# Side-chain swaps in a minibinder against a cobalamin B12-binding domain-containing protein

The target was a cobalamin B12-binding domain-containing protein from Desulfobacula sp.

Target sequence, possibly a single domain: MSKESLIKQARQAVIDGDEEAAEAVAKMVIAEGINPVEIINEALTPAMTEVGDGFANEEISLPGVLIAADAMTKAIEILEPHISADEVPENMGTVVIGTIEGDIHDIGKRIVATMLRVYGFEVHDLGRDVPIDVFVEKVKELKPDIVGTSS

Starting binder sequence: SDNEFRITLTFLDPNDILIITLTLRREGNDIFPIYDPIASRPELLEGEMPQKVFDALDLFVEAERRLQ

In silico complex, binder last:
């Protein structure tokens, strides 16, 4: 499978919000020995930019943005462990974000995380109902520029 | 409420305080951000990192402007 074909498949999977396709293409990227950073920069980020533009132009609904973000997140989860420490993707800054104190409504957090990712931030979304000690440990580990909490 | 979501962004700096509370208000398919900053010095809001965040969230502002 060529790199160009995988780029097209990854871009389409994100635009369609197809998590299964995003997972499959990310696994093929790794199996083919393609640099994960190149796929993030050339496929995933541009795809989310296209989705964000479509939302701004009223061509894509808010649910469409969120399912696209879910697909991108799935691909990144598979690619990220294979990124060399020497090949960290260019980014606008690092964000750690999560919900503390048992709030189960995380839509706002997901929207903010998605928009920051579209712009090029490295976003580490810890999910919801995150124990404070886990949150603190991630902040110490990642030393982010921004910490986001929803309440 | 189900129509408002609040996110607090803390910009980590050893010498200064910069916290931006973002309220996202949902009306149908549209999201409208409201920024409420707390800064130890007002010029911190003009810094590179908060400006990047404002730029990243401009997609909501552009959608709102077209409806007006």
């Amino acid at each position: 499978m060529s790199k160009e074909s995988l780029i097209k498949q990854a871009r389409q999977a994100v635009i369609d919000g197809d998590e299964e396709a995003a997972e499959a293409v990310a696994k093929m990227v790794i199996a083919e020995g393609i640099n994960p950073v190149e796929i993030i920069n050339e496929a995933l980020t541009p795809a989310m930019t296209e989705v964000g533009d479509g939302f701004a132009n009223e061509e894509i609904s808010l649910p469409g943005v969120l399912i696209a973000a879910d697909a991108m997140t799935k691909a990144i989860e598979i690619l990220e462990p294979h990124i060399s420490a020497d090949e960290v993707p260019e980014n606008m800054g690092t964000v750690v974000i999560g919900t503390i104190e048992g709030d189960i409504h995380d839509i706002g957090k997901r929207i903010v995380a998605t928009m920051l990712r579209v712009y090029g931030f490295e976003v580490h979304d810890l999910g919801r109902d995150v124990p404070i000690d886990v949150f603190v440990e991630k902040v110490k580990e990642l030393k982010p520029d921004i910490v986001g909490t929803s309440s | 409420s189900d129509n408002e979501f609040r996110i607090t962004l803390t910009f980590l700096d050893p010498n200064d305080i910069l916290i931006i509370t973002l309220t996202l208000r949902r009306e149908g398919n549209d999201i409208f951000p409201i920024y409420d900053p707390i800064a130890s010095r007002p010029e911190l809001l003009e810094g590179e990192m908060p400006q990047k965040v404002f730029d990243a969230l401009d997609l909501f502002v552009e959608a709102e402007r077209r409806l007006q």

All structures and binding outcomes here were computed predictions, not laboratory measurements.

## Trial 1: leucine 22 to phenylalanine

The starting design served as the template, the best design so far, on which each swap was made. Binder Leu22, in the second strand, only grazed target Val112. The leucine 22 to phenylalanine swap was predicted to reduce affinity and was dropped.

Phe22 packed against Val112, but binder Leu12 lost its contact with target Pro144. The larger ring may have gained its local contact by disturbing the fit elsewhere.

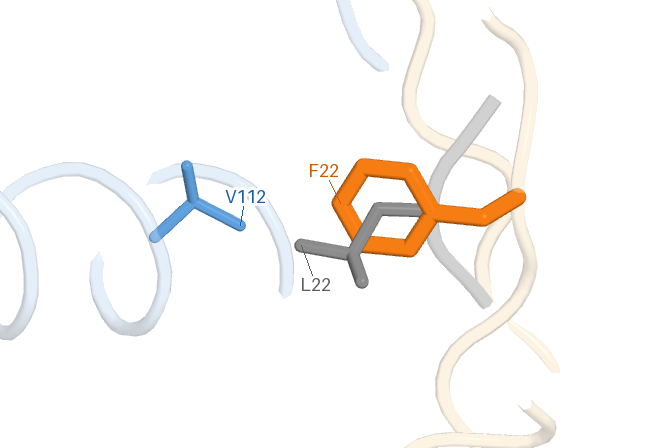
Leucine 22 to phenylalanine beside target Val112, with the old side chain in gray, the new one in orange and the target residue in blue. Throughout, dashed lines are the polar contacts of just the one model drawn; the text goes by what most predictions agree on, which may be fewer bonds.

## Trial 2: leucine 59 to histidine

Binder Leu59, in the second helix, lightly touched target Ala56 and Met115. The sequence with histidine here was predicted to bind about as tightly as before, so the template stood.

His59 rested against target Tyr119, perhaps trading weak hydrophobic contacts for a ring contact of similar worth.

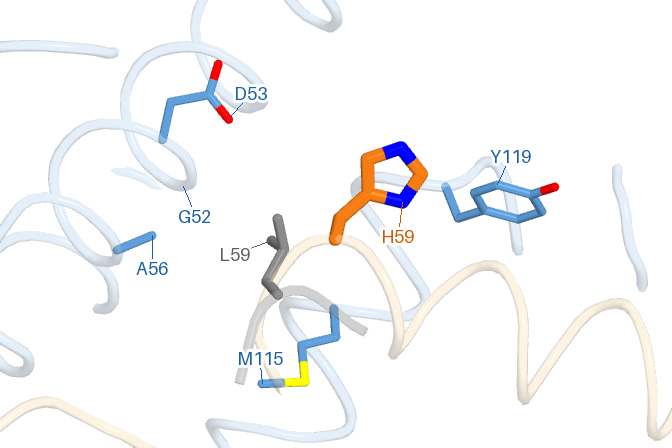
Leucine 59 to histidine, with target Gly52, Asp53, Ala56, Met115 and Tyr119.

## Trial 3: threonine 10 to lysine

Binder Thr10, in the first strand, shared a backbone hydrogen bond with target Val147. It was changed to lysine, and essentially no net effect on predicted binding followed. The swap was not kept.

Lys10 made the same bond. Strands pair through main-chain atoms, which probably explained why a long, charged side chain was tolerated.

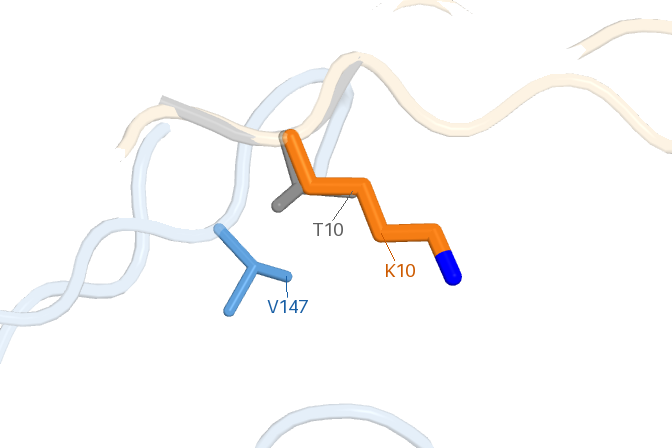
Threonine 10 to lysine, with target Val147.

## Trial 4: isoleucine 31 to phenylalanine

Binder Ile31, in the third strand, just reached target Ile111. Swapping it for phenylalanine seemed not to matter for modelled binding, and the template stayed.

Phe31 packed more fully on Ile111, while the backbone hydrogen bond between binder Arg6 and target Ser151 disappeared. Gain and loss may have cancelled.

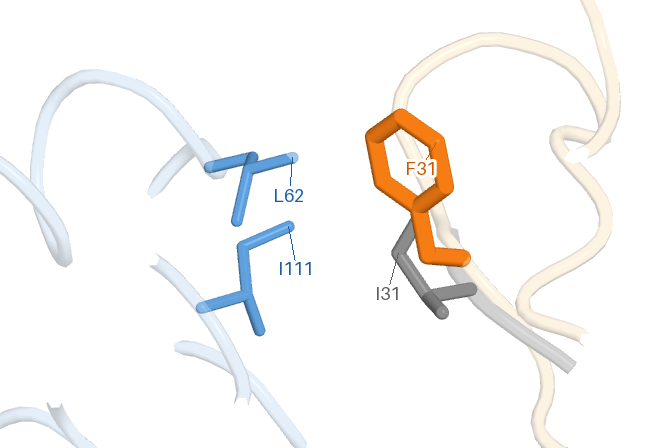
Isoleucine 31 to phenylalanine, with target Leu62 and Ile111.

## Trial 5: threonine 10 to tryptophan

Binder Thr10, the backbone partner of target Val147, was next replaced by tryptophan. Once this swap was made, the computed interaction remained much as in the template, which kept threonine.

Trp10 preserved the hydrogen bond and added packing on Val147. With threonine, lysine and tryptophan faring alike, this position appeared to contribute mainly through its backbone.

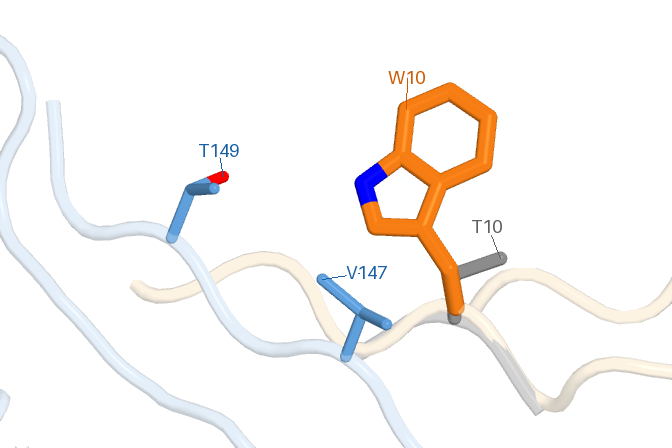
Threonine 10 to tryptophan, with target Val147 and Thr149.

## Trial 6: leucine 57 to arginine

Binder Leu57, in the second helix, lay against target Met115. The binder bearing arginine here underperformed the template in predicted binding and was set aside.

Arg57 found no lasting partner on the target. Binder Phe5 gained contacts with target Val112 and Ser150, and binder Ile7 shifted from target Gly108 to Ile97. Binder Leu24 and Met49 lost target Ile111 and Gly93, respectively. A charge probably suited these hydrophobic surroundings poorly and unsettled the packing.

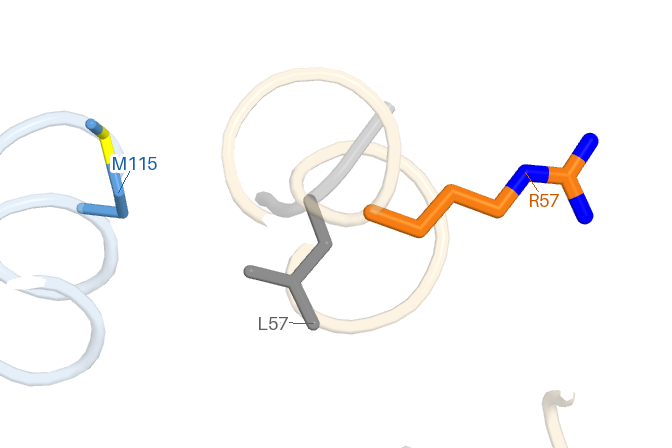
Leucine 57 to arginine, with target Met115.

## Trial 7: arginine 6 to lysine

Binder Arg6, in the first strand, formed a backbone hydrogen bond with target Ser151. The swap to lysine was affinity-neutral in the modelled complex and was not adopted.

Lys6 retained both the bond and the positive charge, so the target likely met much the same surface.

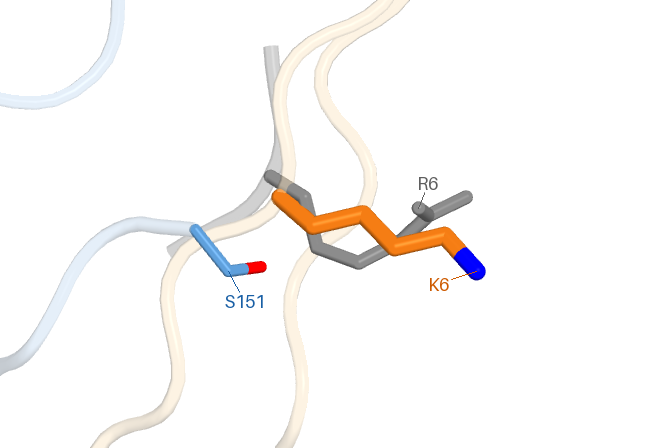
Arginine 6 to lysine, with target Ser151.

## Trial 8: threonine 8 to leucine

Binder Thr8, midway along the first strand, paired with the backbone of target Thr149. The sequence containing leucine here was expected to bind with roughly unchanged tightness, leaving the template in place.

Leu8 held that pairing, although binder Arg6 lost its bond to target Ser151. Binder Phe5 picked up target Lys109 and Ser150, while binder Ile7 exchanged target Gly108 and Val112 for Ile97. The strand apparently resettled at little net cost.

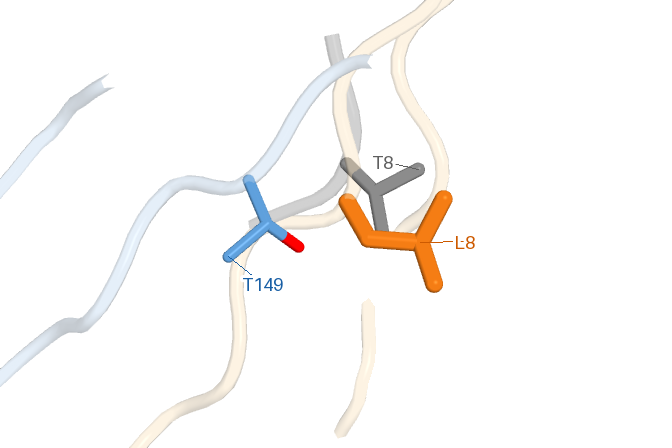
Threonine 8 to leucine, with target Thr149.

## Trial 9: arginine 66 to valine

Binder Arg66, near the end of the second helix, hydrogen-bonded to the backbone of target Ala56. It was changed to valine, and predicted binding was enhanced. This variant became the template.

Val66 had no persistent target contact. Binder Phe5 gained packing on target Lys109, Val112 and Ser150, while binder Ile7, Leu24 and Met49 lost target Gly108, Ile111 and Gly93, respectively. Much the same shifts had accompanied the poorer result in trial 6, so they did not explain the gain by themselves. Removing a long, charged side chain may have let the helix settle better.

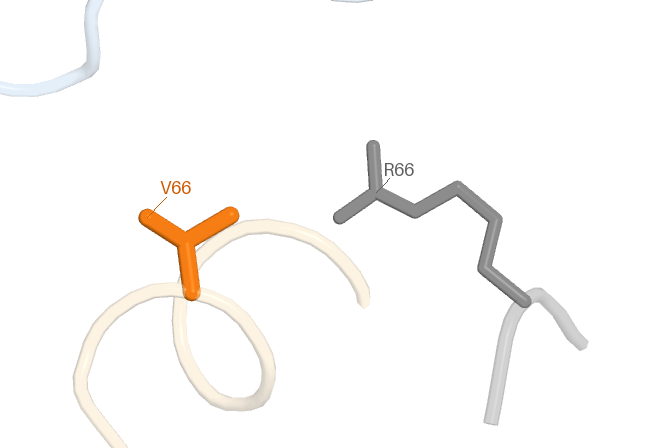
Arginine 66 to valine, with the old binder laid onto the new pose and no target residue close enough to draw.

## Trial 10: glycine 47 to aspartate

Binder Gly47 sat in a loop without stable contact with the target. Swapping it for aspartate seemed to hurt predicted binding, so glycine stayed.

Asp47 did not engage the target either, and binder Lys52 lost its packing on target Tyr119. Glycine allows backbone angles that other residues disfavor, and the loop may have needed that freedom to position the following helix.

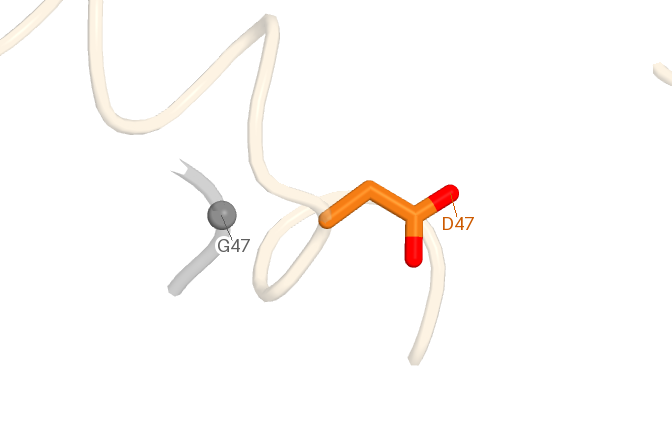
Glycine 47 to aspartate, with no target residue near enough to show.

## Trial 11: leucine 57 to glutamate

In the current template, binder Leu57 only brushed target Val112. Once it was swapped for glutamate, the predicted interaction was severely undermined, and the variant was discarded.

The binder could not be placed reliably, so no new contacts could be read. Both positive and negative charges had now fared badly here, suggesting a need for hydrophobicity, perhaps partly to support the binder's own core.

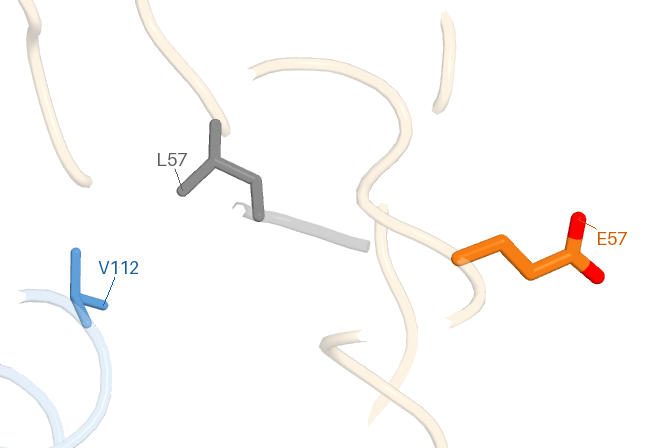
Leucine 57 to glutamate, with the variant laid onto the earlier design's pose beside target Val112.

## Trial 12: alanine 56 to glutamate

Binder Ala56, in the second helix, nestled against target Met115 and Leu116. The binder bearing glutamate here fell far below the template in computed binding and was not kept.

No trustworthy bound arrangement emerged. A hydrophobic spot that fitted a methyl group probably offered a carboxylate neither room nor polar partners.

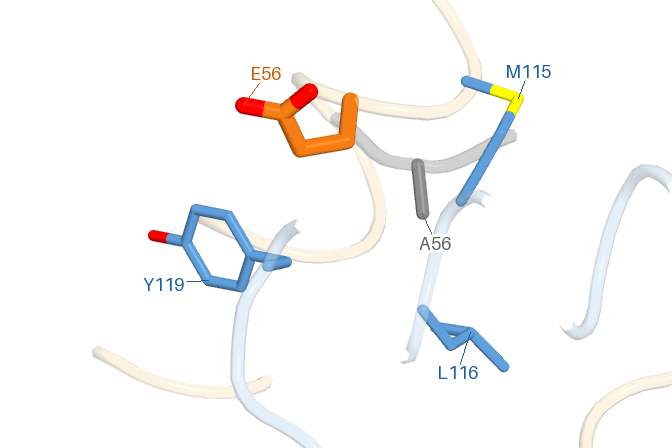
Alanine 56 to glutamate, with target Met115, Leu116 and Tyr119.

## Trial 13: glutamate 4 to tyrosine

Binder Glu4, early in the first strand, made a backbone hydrogen bond to target His105. The tyrosine variant was predicted to reduce affinity sharply and was rejected.

Tyr4 had no consistent target contact. Binder Phe5 lost target Lys109 and Ser150, and binder Ile7 lost target Ile97. New packing of binder Ile31 on target Ile111 and binder Ala56 on target Tyr119 did not compensate. Either the added bulk or the lost charge may have displaced this end of the strand.

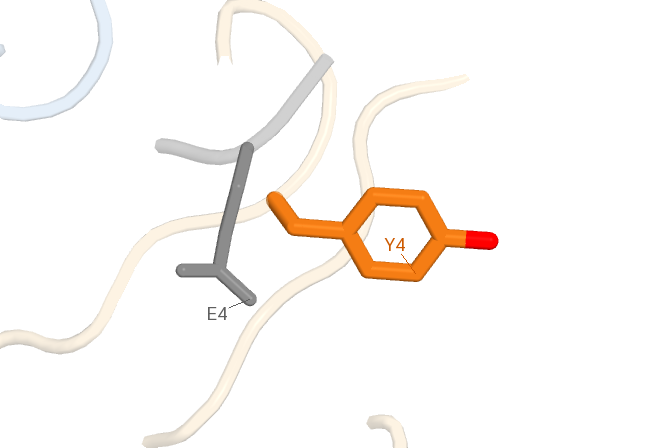
Glutamate 4 to tyrosine, with the old binder laid onto the new pose and no target residue within drawing range.

## Trial 14: valine 53 to tyrosine

Binder Val53, in the second helix, pressed against target Phe121. The sequence containing tyrosine here was predicted to bind far more loosely, and valine was retained.

The modelled complex was too uncertain to assign contacts. The large ring, with its polar hydroxyl, probably overfilled a snug hydrophobic space.

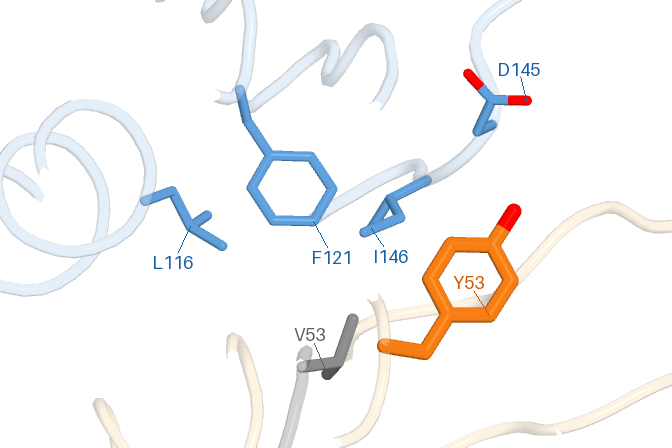
Valine 53 to tyrosine, with target Leu116, Phe121, Asp145 and Ile146.

## Trial 15: glutamate 64 to methionine

Binder Glu64, in the second helix, made glancing contact with target Gly108 and Ile111. It was changed to methionine, and an improvement in predicted binding followed. This variant became the template.

Met64 only skimmed Ile111, so new packing did not account for the result. Removing a charge beside a nonpolar patch may have lowered the cost of shedding water.

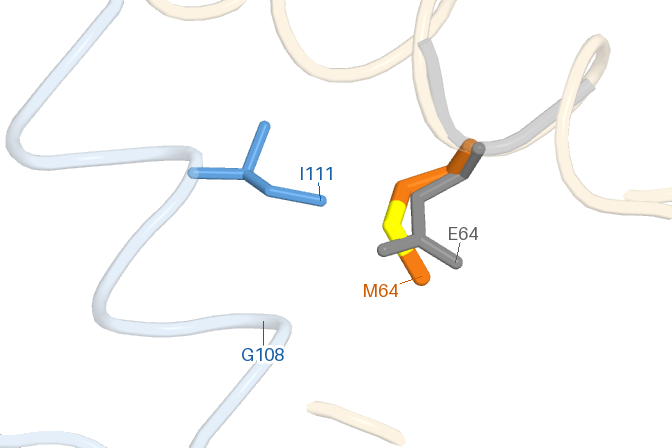
Glutamate 64 to methionine, with target Gly108 and Ile111.

## Trial 16: aspartate 55 to valine

Binder Asp55, in the second helix, leaned on target Tyr119. Swapping it for valine appeared to weaken modelled binding, and the template was kept.

Val55 still packed against Tyr119, leaving the result unexplained by contacts. The position may have been partly exposed to water and better served by a polar residue.

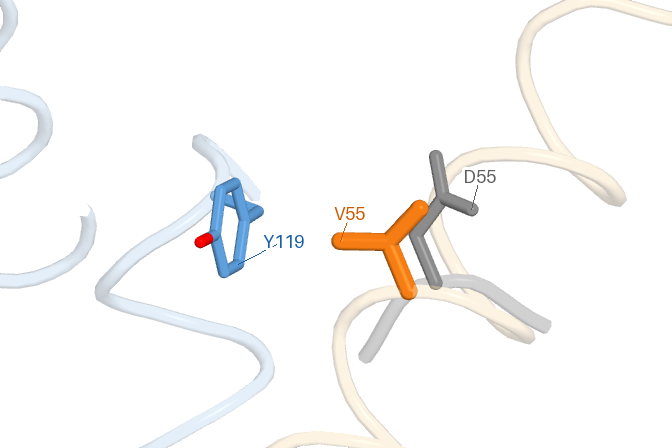
Aspartate 55 to valine, with target Tyr119.

## The resulting design

The best design carried arginine 66 to valine and glutamate 64 to methionine. Its predicted binding was far better than the starting design's, and its interface was modelled with confidence.

Final binder sequence: SDNEFRITLTFLDPNDILIITLTLRREGNDIFPIYDPIASRPELLEGEMPQKVFDALDLFVEAMRVLQ

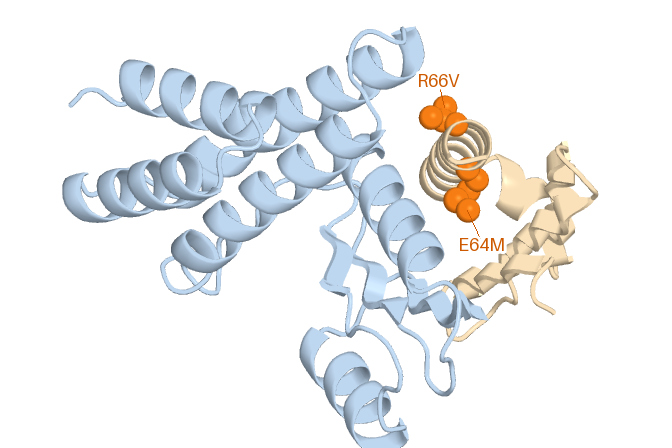
The whole final complex, with the target in pale blue, the binder in pale orange and the changed side chains, Met64 and Val66, as orange spheres.

## What this target wanted from a binder

The predictions favored a binder strand whose positions 6, 8 and 10, followed by loop position 12, paired with the backbone of target Ser151, Thr149, Val147 and Asp145. The side chains tried at 6, 8 and 10 made little difference. Alongside them, hydrophobic binder residues supplied packing: Phe5 and Ile7 around target Val112 and Ser150, and Leu9 and Phe11 on target Ile146.

They also favored a largely nonpolar helix face, with binder Met49 and Val53 on target Phe121, binder Ala56 on target Met115 and Leu116, and binder Phe60 on target Gly108, Ile111 and Val112. Among the binder residues tested, the preferences were compact nonpolar side chains at 53 and 56, leucine at 57, and uncharged methionine and valine at 64 and 66.

The predictions disfavored charge at binder position 57, glutamate at 56, and aromatic bulk at 22 or 53. Added hydrophobicity was no general remedy, since binder Glu4 and Asp55 outperformed their less polar replacements. Even binder Gly47, which had no lasting contact with the target, was predicted to serve better than aspartate.